Our target is a Cro/C1-type HTH DNA-binding domain-containing protein from Treponema: MNLSAYIKQQGISVYSLSKKSAVPYTTLCSICNGTADVMECRVNTLVKIADSLGVNLLDLINSSLALPQKYNFINDEIRIEFTDLPKALKNTIKELEEYDRNNDTMFYECADMLYMMADRFLKDGAIDSETRDKLIMKYPIA

Our starting binder is a nanobody, numbered sequentially along its chain: QVQLQESGGGLVQPGGSLRLSCAASGTISSKSIMGWYRQAPGKERELVASIFSSGNTYYAESVEGRFTISRDNVKNTLYLQMNSLKPEDTAMYYCRDYRYNSWGQGTQVTVSS

Predicted starting complex, target first:
């Protein structure tokens, strides 16, 4: 659970946390939106945040380092530019996302079909080999 | 569980048309992928066409533009419209439900002058 999730769970605003912790508002925003690395923060800043939220300092740090798994099958670390993908691939990815949300093992069958479609588009020149490889890695067959 | 039964195969001349049907009995999933496969004598079974739960379709290169897969979820029936048939389309055609990995018994299509 990252800092944004702790704030939301407590039902407070970033502004309210800033006032309570005496940590500048812009510093908290940078941590929440991921532009500031938690490991580069001064320890006393992290202590102020943890104390204001009533959470253990080590839990706060570990939660920020360990991004929560929000996907059942999808490898979210793989980044793909979707705006240039053929419509058939976009539609199949939407179906994969639905199977993933539902923890539905049909994900694997759909991913196999995605691979077959991607290989055809690669042969036709509609996508490059980097994009095809990223699709396979992001939407893995079990 | 799903039981699948294909029909509509037969003997047809080159350039002709056939419409295959696959009736599903039992519980079907509207969120399953369905497909048609074919197997010619001495060859491996190959994918011909698939239809996704979204209605998105995939066709093997050899049949694209000639074959059309469709699904009627009210009747629990999968269709394959086959136009401009060629001798190389001669095979046993099988219906598949991907969720249950269920197969029909097949229907023979023979394209011969």
């Amino acid at each position: 659970m990252n800092l944004s999730a702790y704030i939301k769970q407590q039902g407070i605003s970033v502004y309210s946390l800033s006032k309570k912790s005496a940590v500048p508002y812009t510093t908290l925003c940078s941590i929440c939106n991921g532009t500031a690395d938690v490991m580069e923060c001064r320890v006393n800043t992290l202590v102020k945040i943890a104390d204001s939220l009533g959470v253990n300092l080590l839990d706060l740090i570990n939660s920020s380092l360990a991004l929560p798994q929000k996907y059942n099958f999808i490898n979210d670390e793989i980044r793909i530019e979707f705006t240039d993908l053929p419509k058939a691939l976009k539609n199949t990815i939407k179906e994969l996302e639905e199977y993933d949300r539902n923890n539905d093992t049909m994900f694997y069958e759909c991913a196999d079909m995605l691979y077959m479609m991607a290989d055809r588009f690669l042969k036709d020149g509609a996508i490059d080999s980097e994009t095809r490889d990223k699709l396979i890695m992001k939407y893995p067959i079990a | 569980q799903v039981q699948l039964q294909e029909s509509g195969g037969g003997l047809v001349q080159p350039g002709g048309s056939l419409r295959l049907s696959c009736a599903a009995s039992g519980t079907i999933s509207s969120k399953s992928i369905m497909g048609w496969y074919r197997q010619a004598p001495g060859k491996e079974r190959e994918l011909v066409a698939s239809i996704f739960s979204s209605g998105n379709t995939y066709y093997a290169e050899s049949v694209e533009g000639r074959f059309t897969i469709s699904r009627d979820n009210v009747k629990n029936t999968l269709y394959l419209q086959m136009n401009s048939l060629k001798p190389e389309d001669t095979a046993m055609y099988y219906c598949r439900d991907y969720r249950y990995n269920s197969w029909g018994q097949g229907t023979q299509v023979t394209v011969s002058s």

The site is mostly helical. The target's Met106, Cys110, Met113, Met116 and Met117 form a greasy patch, bordered by charged residues including Glu95, Asp104, Glu109, Arg120 and Lys123. Every structure and binding effect here is computed, and none is an experimental finding. Each step mutates the best design so far, which we call the parent.

We begin with I33V in CDR1, where isoleucine rests on the target's Met106 and Cys110. This variant is predicted to bind far less tightly than the parent, and it cannot be placed reliably on the target. Valine is just one carbon smaller, so the fit here may be exacting.

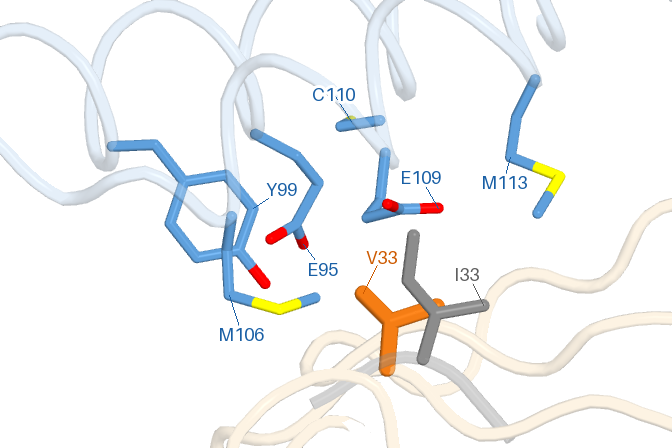
I33V near target Met106 and Cys110, with the old side chain gray, the new one orange and target residues blue. These views use one predicted model apiece and draw its polar contacts as dashes; the description keeps to bonds found in a majority of the models.

Next is Y98A in CDR3, where tyrosine lies against the target's Met106 and Glu109. Modelled in complex, the variant is seemingly a far stronger binder, and it becomes the parent. Alanine keeps both contacts, and the binder's Ser50 now meets target Met113. Perhaps losing the ring lets the surfaces settle together.

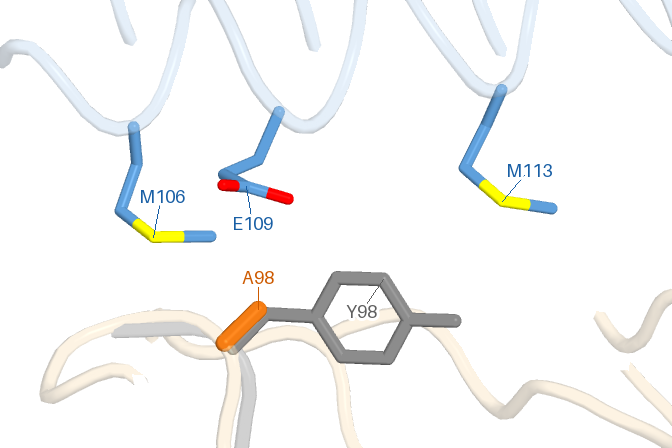
Y98A beside target Met106, Glu109 and Met113.

In CDR2, F52I replaces a ring touching the target's Thr92, Glu95, Cys110 and Met113. The predicted complex is weaker than the parent's. Isoleucine reaches only Glu95 and Met113, while the binder's Leu47 and Ser50 leave Met113, so thinner packing may be the cost.

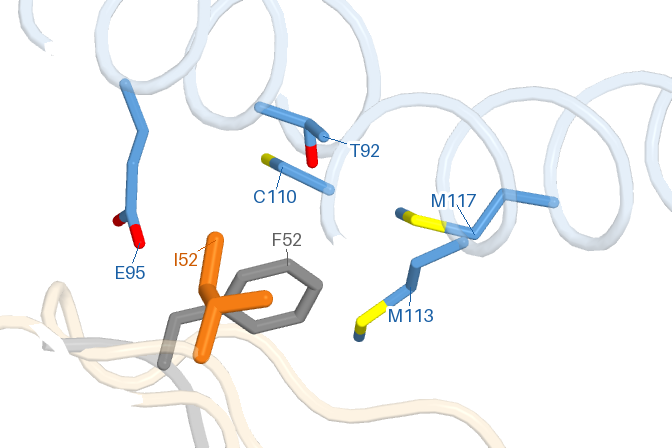
F52I among target Thr92, Glu95, Cys110 and Met113.

Now take K31H, S50P and S53V together. The Lys31 backbone hydrogen-bonds to target Tyr99, Ser50 touches target Met113, and Ser53 hydrogen-bonds to target Glu95. Predicted binding deteriorates sharply. Histidine loses the Tyr99 bond, though proline still meets Met113 and valine's backbone bonds to Glu95. Proline might strain its strand, but we cannot separate the mutations.

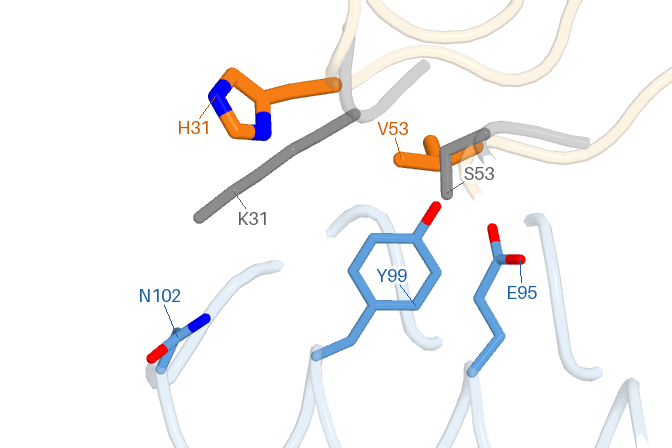
S53V and K31H near target Glu95, Tyr99 and Asn102.

This step combines S32R, S50P and R99K. Ser32 grazes target Tyr99 and Met106, Ser50 meets target Met113, and Arg99 forms a salt bridge with target Asp104 while leaning on Met106. We expect far looser binding from this variant. No dependable arrangement emerges, so contacts cannot tell us why.

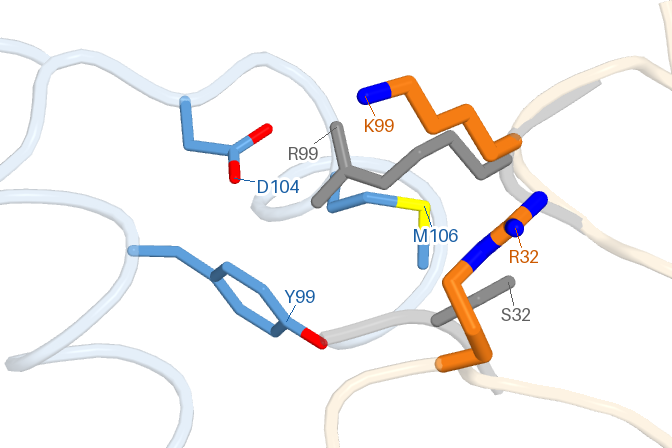
R99K and S32R, laid onto the parent's pose, near target Tyr99, Asp104 and Met106.

Consider F52Y, Y58F and R99D. Phe52 sits between target Thr92 and Met113, Tyr58 covers target Met113, Met116 and Met117, and Arg99 pairs with target Asp104. As modelled, this is seemingly a far weaker binder, with no settled placement. Aspartate could repel Asp104, although that is only one suspect.

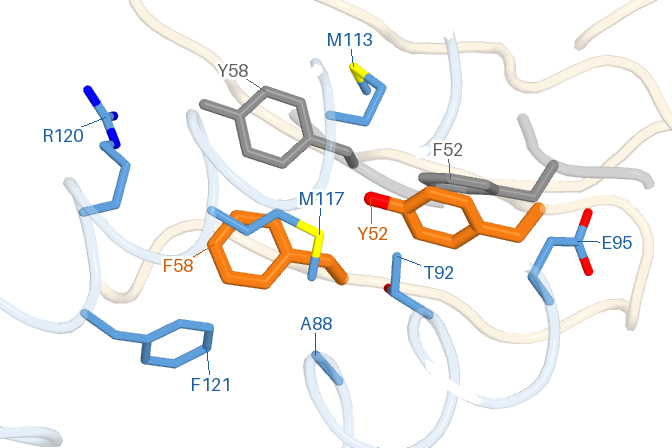
F52Y and Y58F near target Thr92, Met113, Met117 and Arg120.

What about F52Y alone, adding a hydroxyl to the ring that touches target Cys110? The computed complex is far weaker than the parent's. Tyrosine hydrogen-bonds to target Thr92 and reaches Met117, but leaves Cys110. The new bond probably fails to repay the cost of fitting in a longer, more polar ring.

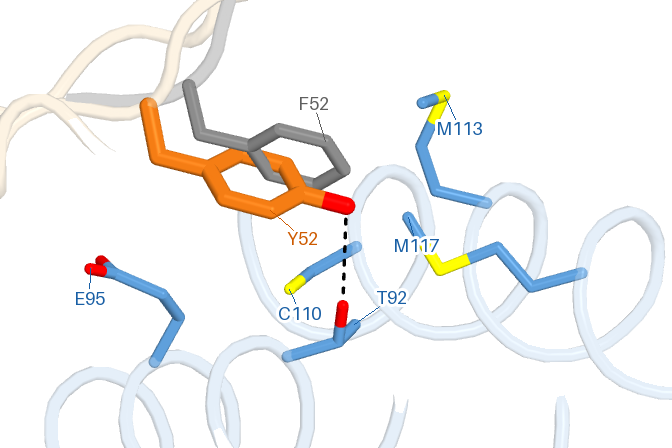
F52Y among target Thr92, Cys110, Met113 and Met117.

F52M puts a flexible chain in the same spot, where the ring spans target Thr92, Glu95, Cys110 and Met113. Predicted binding remains comparable, and the parent stays. Methionine lies against target Met113 and Met117, and the binder's Asn56 and Tyr58 gain hydrogen bonds, which may offset the lost packing.

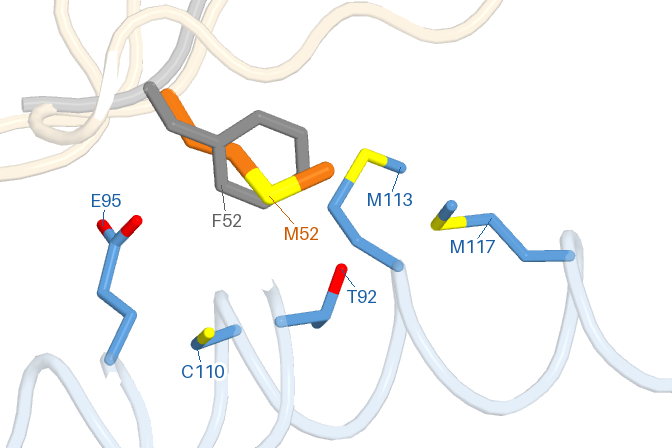
F52M with target Thr92, Glu95, Met113 and Met117.

Still in CDR2, we have F52L, N56G and Y59A. Besides that same ring, these replace Asn56, against target Asn91, and Tyr59, whose backbone bonds to target Arg120. By prediction, the variant may well bind more tightly, and we carry all three forward. Leucine keeps the ring's contacts except Cys110, glycine skims target Met113, and alanine preserves the backbone bond. The binder's Ser53 and Tyr58 gain hydrogen bonds to target Tyr99 and Arg120, respectively. The loop may sit better, but no single mutation earns the credit.

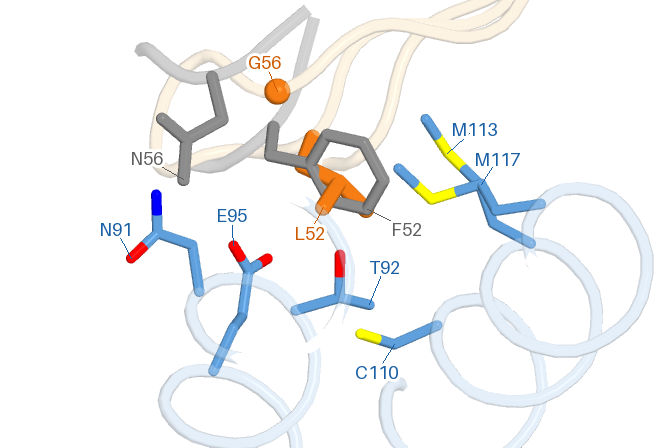
F52L and N56G near target Asn91, Thr92, Glu95 and Met113.

L52Y replaces the new leucine, which touches target Thr92, Glu95 and Met113. The modelled variant appears a far weaker binder. Tyrosine again bonds to Thr92, but the binder's Ser53 loses target Tyr99, and its Glu61 approaches the like-charged target Asp124. The ring plausibly nudges the whole nanobody out of position.

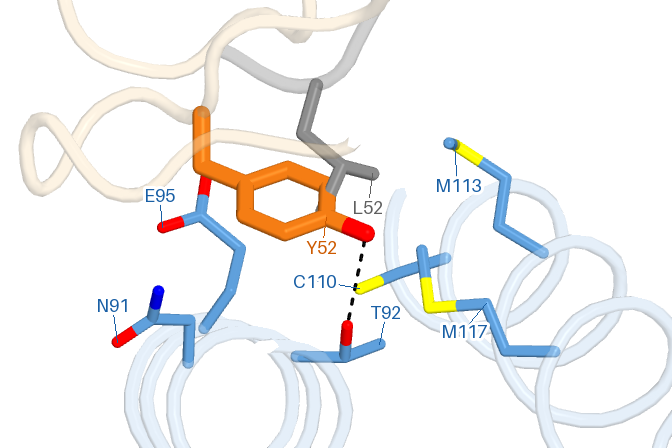
L52Y beside target Asn91, Thr92, Glu95 and Met113.

Next come I33R and T57S. Ile33 now contacts target Met106, Glu109 and Cys110, while Thr57 only brushes target Met113 and Met117. This complex is predicted to hold far less tightly. Serine behaves much as threonine did. Arginine forms salt bridges with target Glu109 and Asp112 but abandons Met106 and Cys110, and the binder's Leu52 and Ser53 lose target Glu95. Charge pairing apparently cannot replace that fit.

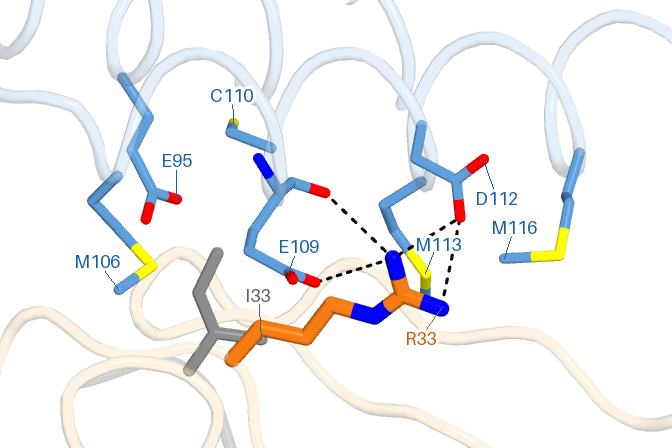
I33R near target Met106, Glu109, Cys110 and Asp112.

I33L, L52F and S53P change that isoleucine, the leucine on target Met113, and the serine bonded to target Glu95 and Tyr99. Computed binding falls steeply. Phenylalanine recovers its original contacts, but Leu33 keeps only target Glu109, and proline merely rests on Tyr99. Proline has neither a backbone NH nor a hydroxyl to offer Glu95, which probably contributes.

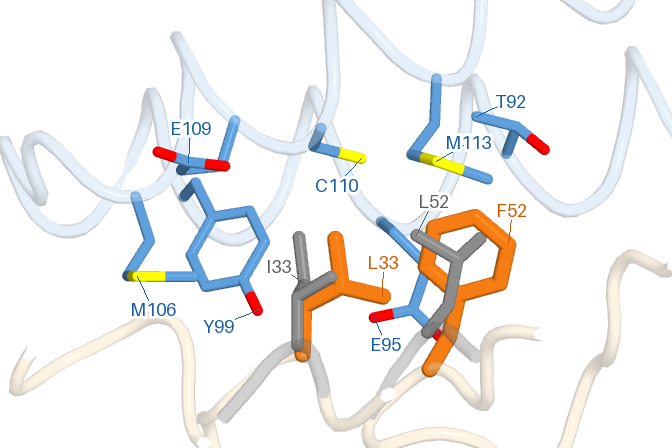
L52F and I33L with target Glu95, Glu109, Cys110 and Met113.

S32Y, I33M and R99F all alter residues touching target Met106, Ser32 only lightly, with Arg99 also paired to target Asp104. The variant is expected to bind far less tightly and has no trustworthy placement. Phenylalanine cannot make the salt bridge, though the CDR1 mutations may matter as much.

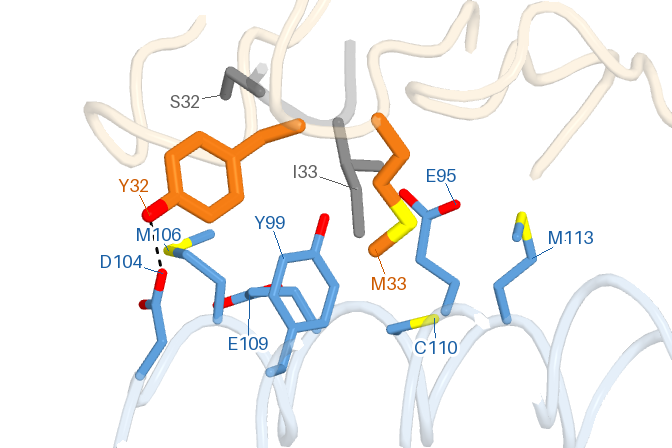
I33M and S32Y near target Tyr99, Met106 and Cys110.

With L52T, a small polar residue replaces the leucine against target Thr92, Glu95 and Met113. Modelled in complex, it is seemingly no different as a binder, so leucine stays. Threonine keeps Met113 and hydrogen-bonds to Glu95, perhaps balancing contacts lost by the binder's Ser53 and Tyr58.

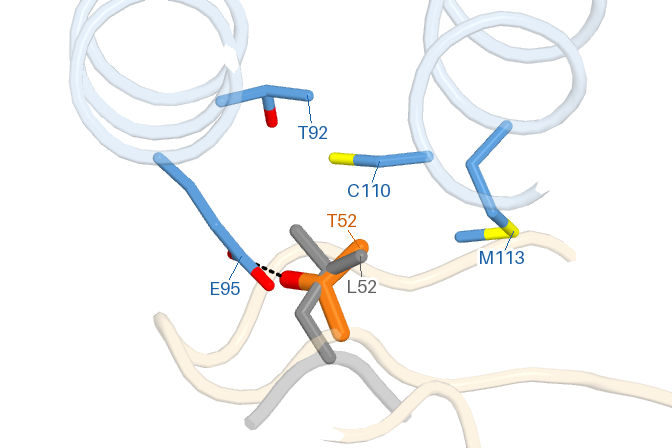
L52T among target Thr92, Glu95 and Met113.

L52K and Y58F change that leucine and the tyrosine that covers target methionines and bonds to Arg120. The predicted complex is looser. Lysine keeps leucine's packing and bonds to target Thr92, but the binder's Ser53 loses target Glu95. Phenylalanine touches Arg120 without a hydrogen bond. Either loss could be responsible.

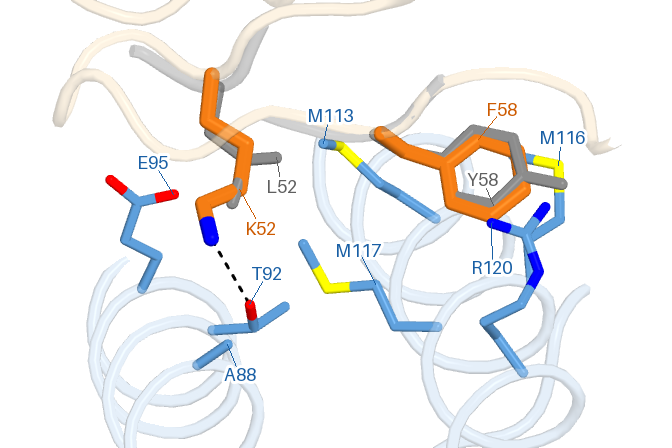
L52K and Y58F near target Thr92, Glu95, Met113 and Arg120.

G56F puts a ring where glycine hardly reaches target Met113. Predicted binding deteriorates. Phenylalanine adds packing against target Ala88 and Asn91, so the contacts do not explain this. The turn may simply prefer glycine's flexibility.

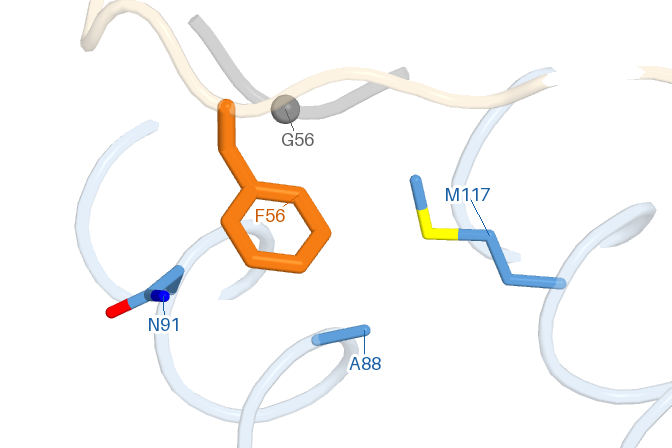
G56F beside target Ala88, Asn91 and Met117.

Now we have S32T and Y58K. Ser32 grazes target Met106, while Tyr58 spans target Met113, Met116, Met117 and Arg120. The prediction is for far weaker binding, without a reliable arrangement. Lysine would bring positive charge to a greasy patch beside an arginine, a plausible cause that this pair cannot isolate.

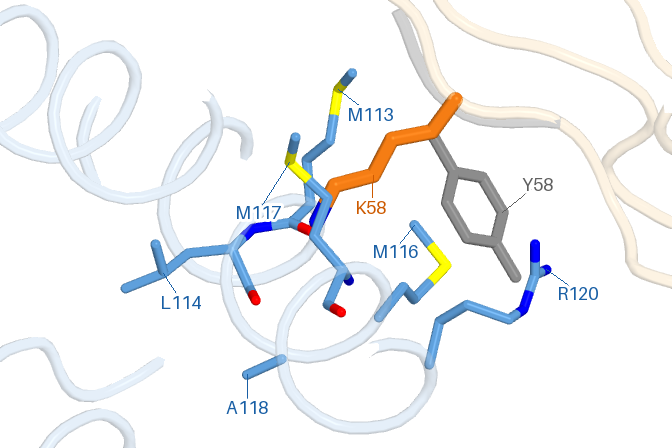
Y58K, laid onto the parent's pose, near target Met113, Met116, Met117 and Arg120.

Take S29V and S53A. Ser29, in CDR1, has no lasting target contact, while Ser53 bonds to target Glu95 and Tyr99. In the model this is seemingly a stronger binder, and both mutations stay. Valine makes no steady contact either, and alanine keeps only the backbone bond to Glu95. The hydroxyl looks dispensable, but the contacts leave the gain unexplained.

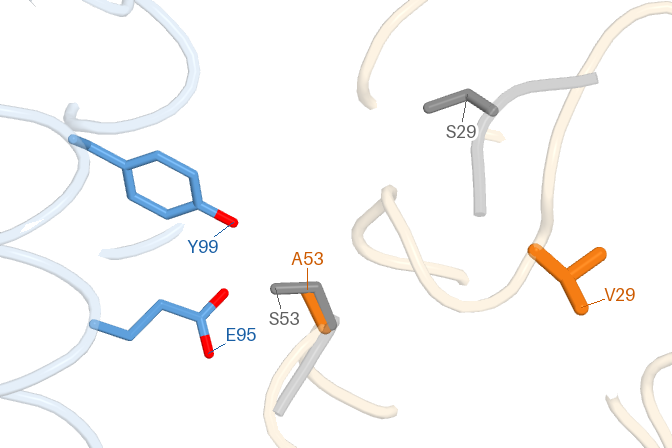
S53A and S29V with target Glu95 and Tyr99.

That gives our best design, predicted to bind far more tightly than the start, with S29V, F52L, S53A, N56G, Y59A and Y98A: QVQLQESGGGLVQPGGSLRLSCAASGTIVSKSIMGWYRQAPGKERELVASILASGGTYAAESVEGRFTISRDNVKNTLYLQMNSLKPEDTAMYYCRDARYNSWGQGTQVTVSS

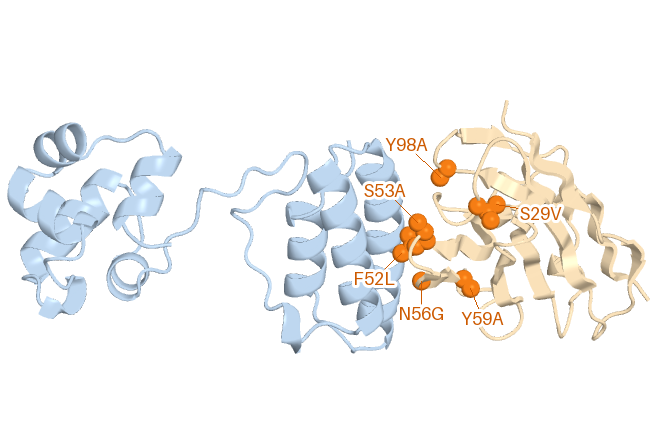
The final complex, target pale blue and binder pale orange, with side chains that differ from the start as orange spheres.

So what does this target want? The predictions favor close packing on its greasy patch, through the binder's Ile33, Leu47, Ser50, Leu52 and the ring of Tyr58. Around that, they favor hydrogen bonds to target Glu95 from the binder's Ser54 and the backbone at 53. The binder's Glu61, Glu64, Arg96 and Arg99 pair with target Lys123, Arg120, Glu109 and Asp104, respectively.

Small side chains are favored at binder position 98 and, on less direct evidence, at 53 and 56. Position 52 accepts leucine, threonine, phenylalanine or methionine, but does worse with isoleucine and far worse with tyrosine. The predictions argue against changing Ile33 and, from combined mutations only, against proline at 50 or 53 and replacing Tyr58 or Arg99. Above all, they favor preserving the overall fit over adding a hydrogen bond or salt bridge that disturbs it.